Target, a GLPGLI family protein from Chitinophagaceae: MKQFLTILFIISHLTSSAQKYSLVIKDSAIINFMQWLFQNDSSFKSVKQVNNKIVRFHSDNFIYTDSSVLNTDRFSQNIFRKENNLNEYFNAGDANYFAQQINQQFTDKWQLSIKRVMLLDSIKLINNRVDNVVYSYSLPLFSVDNKYTIIIEAFFCGLVCGGGEYNLYERGIDNTWKRIKSFNKWAE

Starting binder, a 64-residue minibinder: MDVLEQFLSDPKHREAFRRIFRRNKTGRDIRRAIVDYFLENGFSVELIVAIQQYPIEAIRRAAA

This is the structural model for those sequences.
């Protein structure tokens, strides 16, 4: 009896610490941000379809080094390029922390349950177009002080129809967020 | 290894992308040529969407 209860207690502790998305960031932090994002931005009131595949950051995005190196074509999507003006928010410690978060990402699929949003495992085209815009998201990456979040937000409207951007969010006092910068934009 | 790097690890696909970048001037024409290549070779829409999420500069560099 007691040995069985002790084993159940240990198993319960192990399962309560098991992560689905990241070794570095609690799943609850990721899930809470994504739920807020889908429910509170006015642009997301029209979001109906989300690609179930998680967008990945690239390791070159977070290399923290001299401006002369970052001005080359290799680093065109690096967040620390001078034109992005992000050094007032982040330092080398944050760069290392972001790199840890992308290196410790376990999954490429969302396991979210969001009201009014359909997660798509496949995308169906009619005349090279989708019937509704399909949105795609990276995992949110958090700063060391937990005050800032970076996420990739993309859209797909059909063959040769889509785009995206990197967005910087600032945490509010009341567990809300505010988008304070968009950068690294692309479109077709 | 991410999806783009994995796809372009095949020399046939890497060379095809290099040719696409040489023959096309605008980002729109490059993306159309990439989509056409995927369709001609029977790749899925999901792969097209995944590659479309990369900026043109990232694709160019991975193909170089």
């Amino acid at each position: 009896m007691k040995q069985f209860l002790t084993i159940l207690f240990i198993i319960s502790h192990l399962t309560s610490s098991a992560q689905k998305y990241s070794l570095v960031i609690k799943d609850s932090a990721i899930i809470n941000f994504m739920q807020w994002l889908f429910q509170n931005d006015s642009s997301f009131k029209s979001v109906k379809q989300v690609n179930n595949k998680i967008v990945r950051f690239h390791s070159d995005n977070f290399i923290y080094t001299d401006s002369s190196v970052l001005n080359t074509d290799r680093f065109s999507q690096n967040i620390f390029r001078k034109e992005n003006n992000l050094n007032e928010y982040f330092n080398a410690g944050d760069a290392n922390y972001f790199a840890q978060q992308i290196n410790q990402q376990f999954t490429d699929k969302w396991q979210l349950s969001i009201k009014r949003v359909m997660l798509l495992d496949s995308i169906k085209l009619i005349n090279n177009r989708v019937d509704n815009v399909v949105y795609s998201y990276s995992l949110p990456l958090f700063s060391v002080d937990n005050k800032y979040t970076i996420i990739i937000e993309a859209f797909f409207c059909g063959l040769v129809c889509g785009g995206g951007e990197y967005n910087l969010y600032e945490r509010g006092i009341d567990n809300t967020w505010k988008r304070i910068k968009s950068f690294n934009k692309w479109a077709e | 290894m991410d999806v783009l790097e994995q796809f372009l690890s095949d020399p046939k696909h890497r060379e095809a992308f290099r040719r696409i970048f040489r023959r096309n001037k605008t980002g729109r024409d490059i993306r159309r040529a990439i989509v056409d290549y995927f369709l001609e070779n029977g790749f899925s829409v999901e792969l097209i969407v995944a590659i479309q999420q990369y900026p043109i500069e990232a694709i160019r560099r991975a193909a170089a």

The site is mostly loops, with a few strand residues. The binder's helices 3 and 4 lie against hydrophobic target residues I123, L125, F156, L159 and V160, while target H58, R74, S136 and E188 offer polar contacts. All structures and effects here are model-based predictions, untested by experiment.

## Round 1

V49D and Q52N alter helix 4, where V49 rests on target I123 and F156, and Q52 on F156. The substitutions sharply reduce predicted affinity. No reliable pose emerges; burying a carboxylate against hydrophobic side chains is a likely cost.

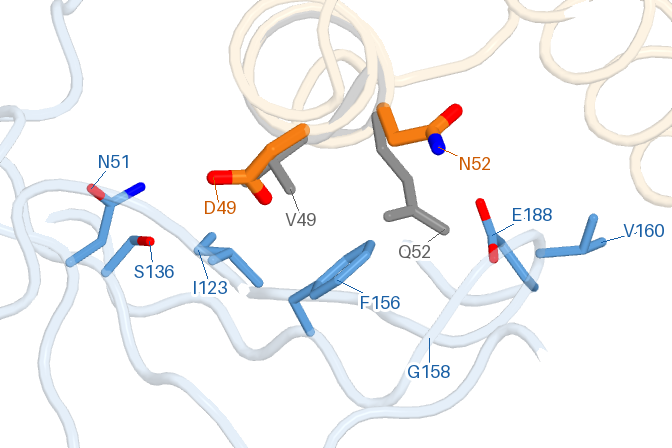
V49D and Q52N overlaid on the earlier pose near target I123 and F156, with old side chains gray, new ones orange and target residues blue. Only one of the repeated predictions is pictured each time, with dashes for its possible hydrogen bonds; the text goes by what most predictions agree on, which may be fewer bonds.

## Round 2

D2E lengthens a loop residue hydrogen-bonded to target H58, and V49A trims the valine on target I123 and F156. For this pair, predicted binding is lower. The placement is uncertain. Alanine may underfill the hydrophobic patch, though D2E could contribute.

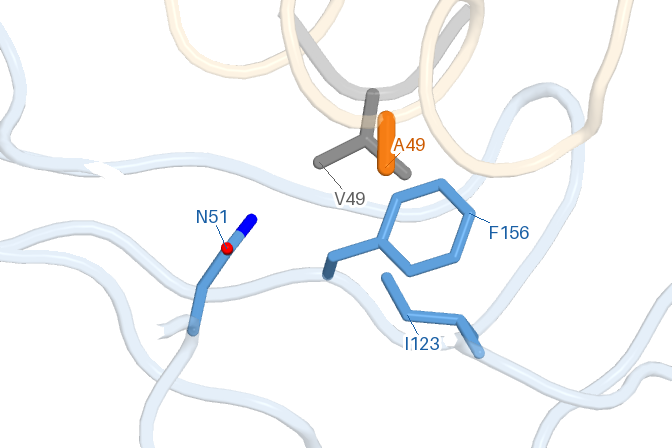
V49A beside target N51, I123 and F156.

## Round 3

I48F, V49L and Q52M change helix 4 residues touching target L159, I123 and F156. The binder is now predicted to bind less readily, without a dependable pose. All three replacements are hydrophobic, so shape may matter as much as greasiness.

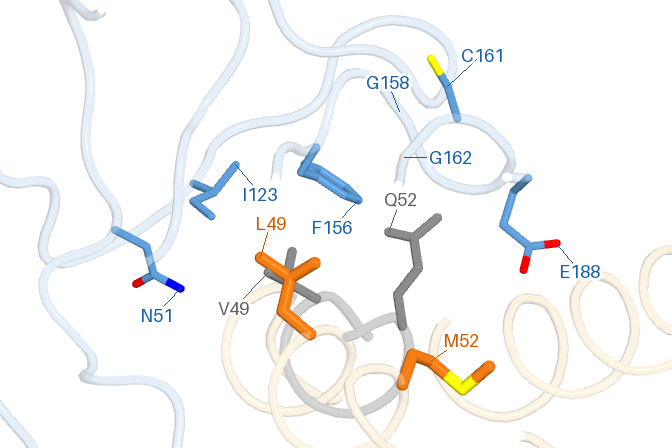
V49L and Q52M near target I123 and F156.

## Round 4

R28Y, R31M and V35E fall in helix 3. R28 grazes target V160 and E188, R31 forms a salt bridge with E188, and V35 leans on target L159. Think of the set as a downgrade to predicted binding. The complex is poorly defined, plausibly because methionine cannot keep the salt bridge and glutamate puts charge beside a leucine.

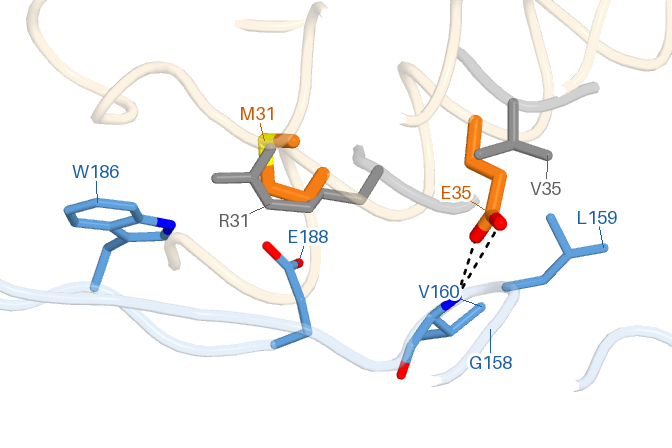
V35E and R31M near target L159, V160 and E188.

## Round 5

R32Y replaces a helix 3 contact with target V160, Q53R a helix 4 hydrogen bond to target S136, and P55S a loop proline against target Q77 and W186. The substitutions greatly reduce predicted affinity. No convincing pose remains. Arginine may crowd the site, and serine may loosen the loop.

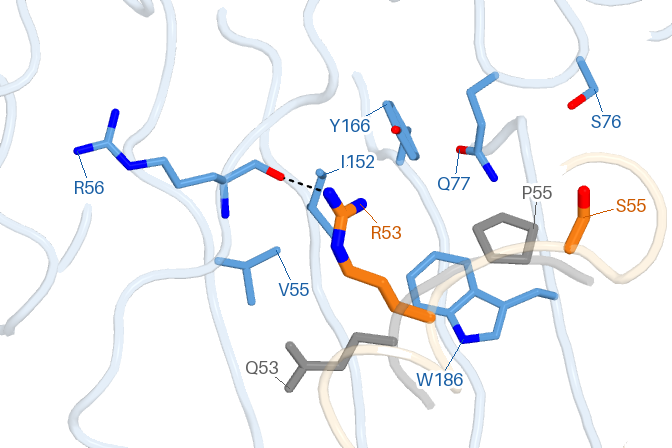
Q53R and P55S near target V55, Q77 and W186.

## Round 6

R28E, Y54R and R61K affect a marginal contact with target V160 and E188, a loop tyrosine on target H58, and a helix 5 arginine on target R74. For these, predicted binding is lower. With no trustworthy pose, the cause is unclear, although E28 might repel target E188.

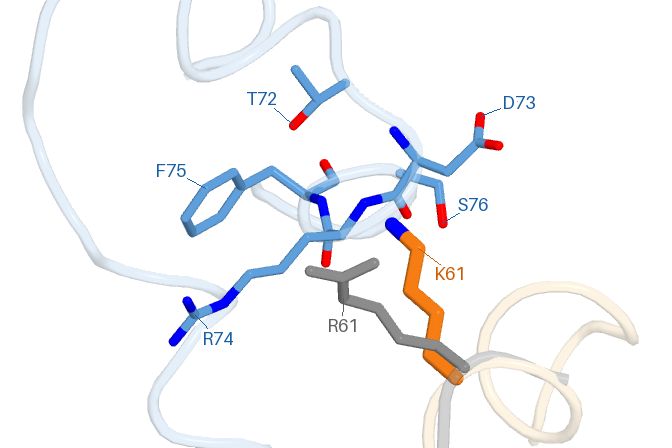
R61K overlaid on the earlier pose near target D73 and R74.

## Round 7

L39F enlarges a helix 3 residue brushing target L159. In helix 4, V45F replaces a contact with target I123 and L125, and E46R a glutamate that meets target S122 and hydrogen-bonds to the I123 backbone. The binder is expected to bind less readily. Its position is unresolved; added bulk and the loss of a hydrogen-bond acceptor are both suspects.

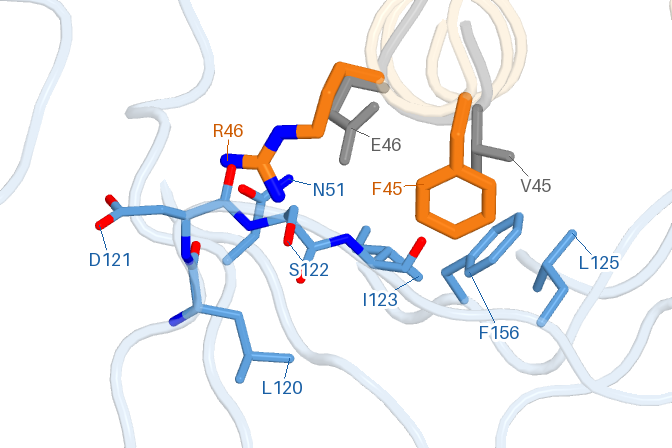
E46R and V45F overlaid on the earlier pose near target S122, I123 and L125.

## Round 8

R31K and R32A shorten the helix 3 arginines on target E188 and V160, respectively. Think of this as a downgrade to modelled binding. No firm pose results. Lysine keeps the charge but may pair less well with E188, while alanine may fall short of V160.

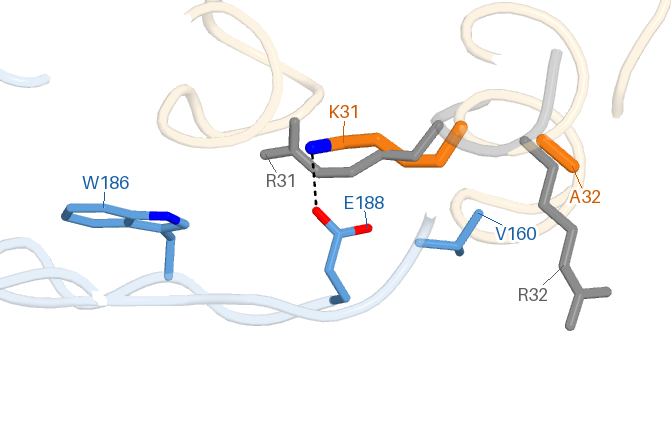
R31K and R32A near target V160 and E188.

## Round 9

I56V and R61Y sit in helix 5, where I56 has no stable target contact and R61 lies against target R74. The substitutions greatly enhance predicted affinity, and this becomes the running best.

V56 still makes no lasting contact, while Y61 packs against target D73 and R74. Binder E57 now meets D73, R60 forms a salt bridge with it, and E5 hydrogen-bonds to target H58 as Y54 leaves that histidine. Replacing a positive charge beside R74 with an aromatic ring probably helps helix 5 settle, though neither substitution is tested alone.

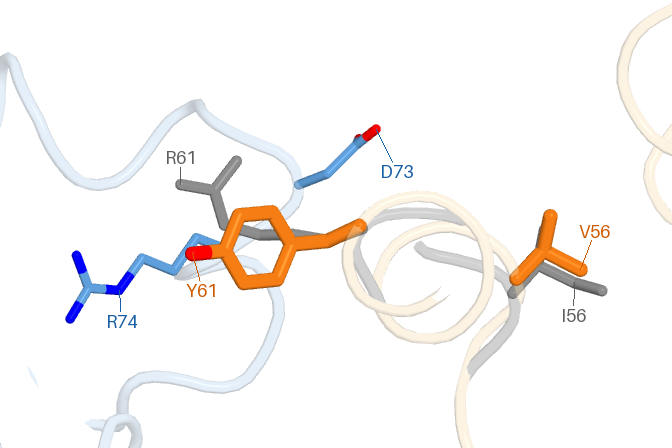
R61Y and I56V with target D73 and R74.

## Round 10

V45E replaces a valine now touching target I123, L125 and F156, and Q53M removes the hydrogen bond to target S136. For this pair, predicted binding is much lower. M53 packs on target V55, S136 and A154, but E45 keeps only L125. The binder's E5 hydrogen bond and R60 salt bridge also disappear. Charge on the hydrophobic patch is the likelier culprit.

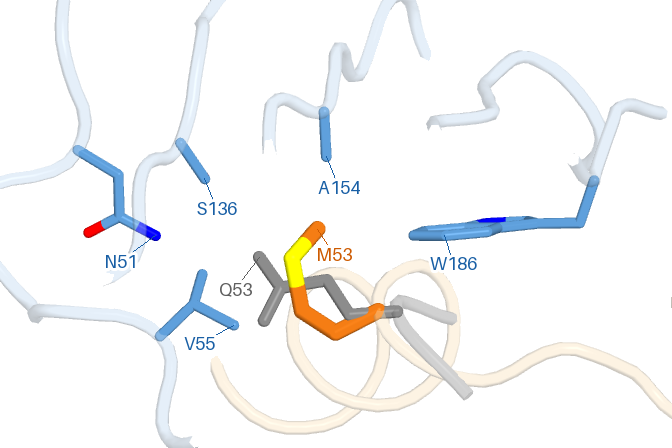
Q53M near target V55, S136 and A154.

## Round 11

R32M, V49I and Q53M alter a now faint contact with target V160, the packing on target I123 and F156, and the bond to target S136. The binder is predicted to bind less readily. M32 reaches V160, I49 keeps both partners, and M53 meets target V55 and A154. These contacts do not explain the decline, though isoleucine may fit less comfortably than valine.

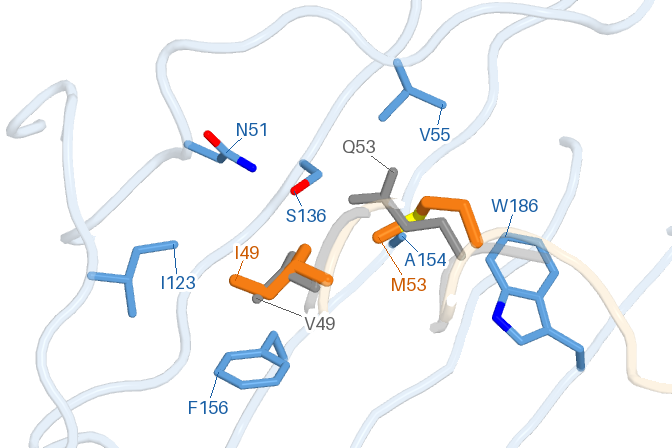
Q53M and V49I near target V55, I123, A154 and F156.

## Round 12

R32M and V49D, facing target V160 and the I123/F156 patch, come with E57Y, at a helix 5 residue touching target D73 and S76. Think of the trio as a major downgrade to predicted binding. No credible pose is found. As in round 1, burying aspartate at position 49 is a probable cause.

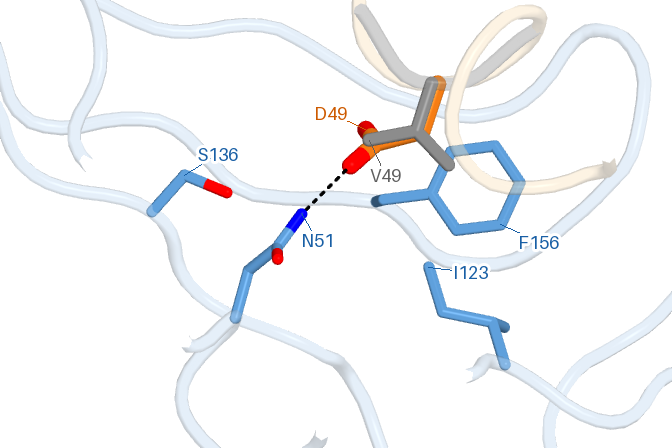
V49D beside target I123 and F156.

## Round 13

V35Y enlarges the valine on target L159 and V160, and V45W the one on target I123, L125 and F156. E46K reverses a charge that now only skims target D121. The substitutions strongly reduce predicted affinity. The binder has no settled placement, perhaps because large rings cannot fit where valines sat.

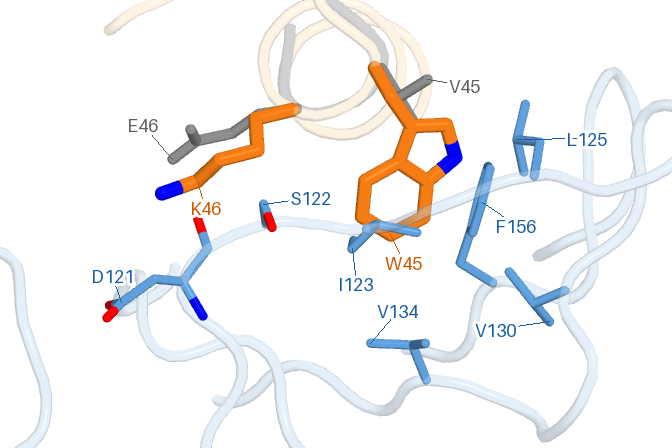
V45W and E46K overlaid on the earlier pose near target D121, I123, L125 and F156.

## Round 14

V35I, E46F and E57Q change the contact with target L159 and V160, the glancing approach to target D121, and the packing on target D73 and S76. For this set, predicted binding is far lower. No reliable pose is available to explain it, and even the two conservative changes cannot be cleared.

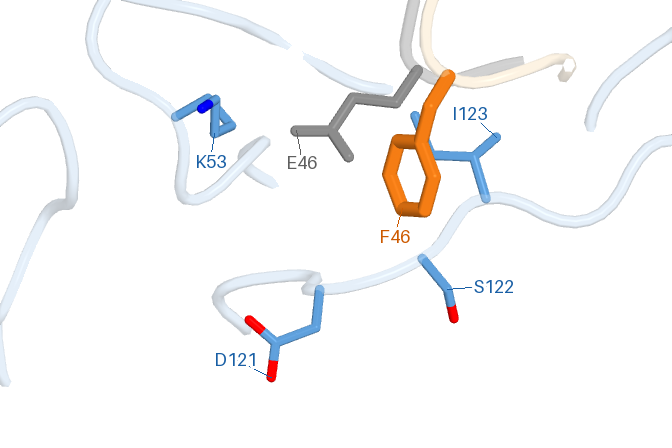
E46F near target D121, S122 and I123.

## Round 15

R32Q and Q53M revisit the light touch on target V160 and the bond to target S136. Q52S shortens a residue that lies on target F156 and hydrogen-bonds through its backbone to target W186. The binder is now predicted to bind more readily, and all three carry into the running best.

Q32 packs on V160, S52 keeps the backbone bond without the F156 contact, and M53 packs on target S136 and A154. Binder D2 gains contact with target H58, while E57 leaves target S76. The smaller serine may let methionine settle. Since Q53M also appears in two weaker variants, any benefit probably depends on its companions.

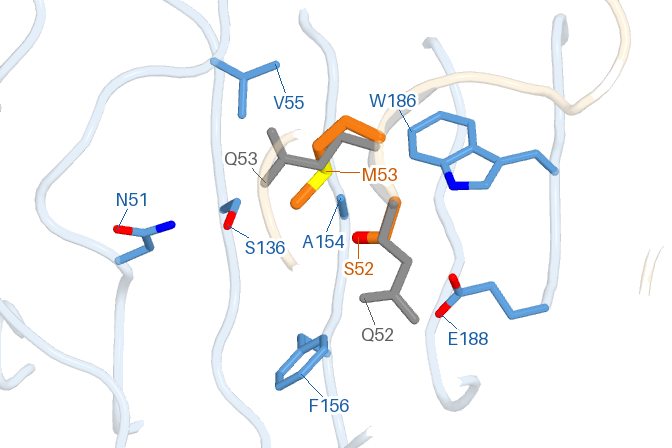
Q52S and Q53M near target S136, A154, F156 and W186.

## Round 16

R18Q changes a helix 2 residue with no lasting target contact. I48Q and V49I alter the packing on target L159 and on I123 and F156. Think of this as a downgrade to predicted binding.

The pose shifts. Q48 still meets L159, I49 adds target L125, and binder R31, S52 and M53 gain contacts. However, binder D2 and E5 lose target H58, and V45 loses I123. The larger I49 may displace helix 4, and glutamine probably suits L159 less than isoleucine does.

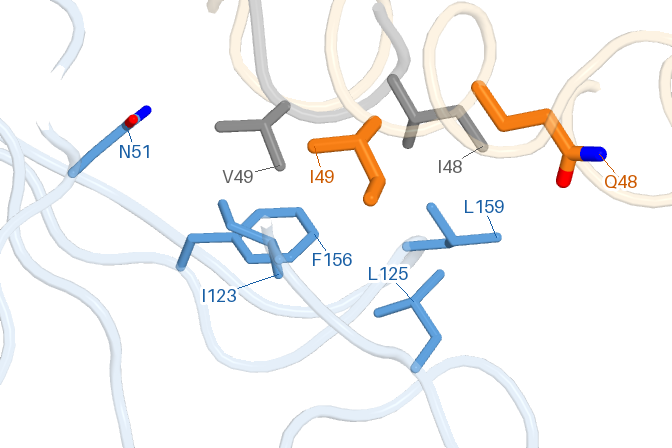
V49I and I48Q near target I123, L125, F156 and L159.

## The resulting design

The overall best comes from round 15 and carries R32Q, Q52S, Q53M, I56V and R61Y. Its predicted binding is far better than the starting design's, with a confidently modelled interface.

Final sequence: MDVLEQFLSDPKHREAFRRIFRRNKTGRDIRQAIVDYFLENGFSVELIVAISMYPVEAIRYAAA

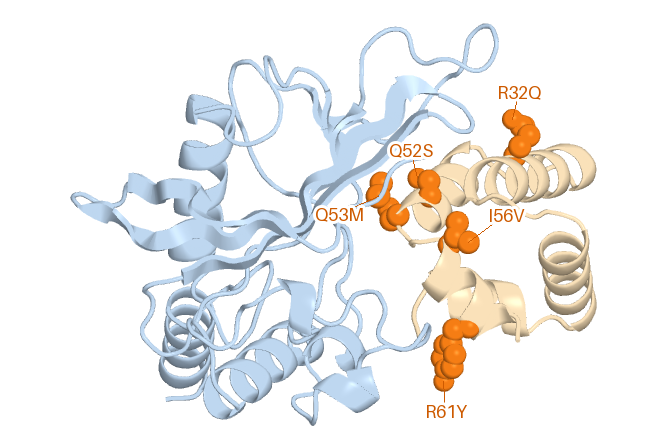
The final complex, with the target pale blue, the binder pale orange and side chains differing from the start as orange spheres.

The predictions favor compact aliphatic side chains at the center: binder V35 and I48 against target L159, and V45 and V49 against the target's I123, L125 and F156 patch. Every variant changing these positions fares worse, though always with other substitutions present. Acidic residues at 45 or 49 and large rings at 35 or 45 look especially worth avoiding.

Around that center, they favor keeping binder R31 paired with target E188, E46 bonded to the target I123 backbone, P55 against target Q77, and D2 and E5 at target H58. Binder Q32, S52 and M53 are favored together, supplying an uncharged contact with target V160, a small residue whose backbone bonds to target W186, and a flexible hydrophobic chain on target A154. In helix 5, the predictions prefer an aromatic Y61 to a positive charge beside target R74, with binder E57 and R60 engaging target D73.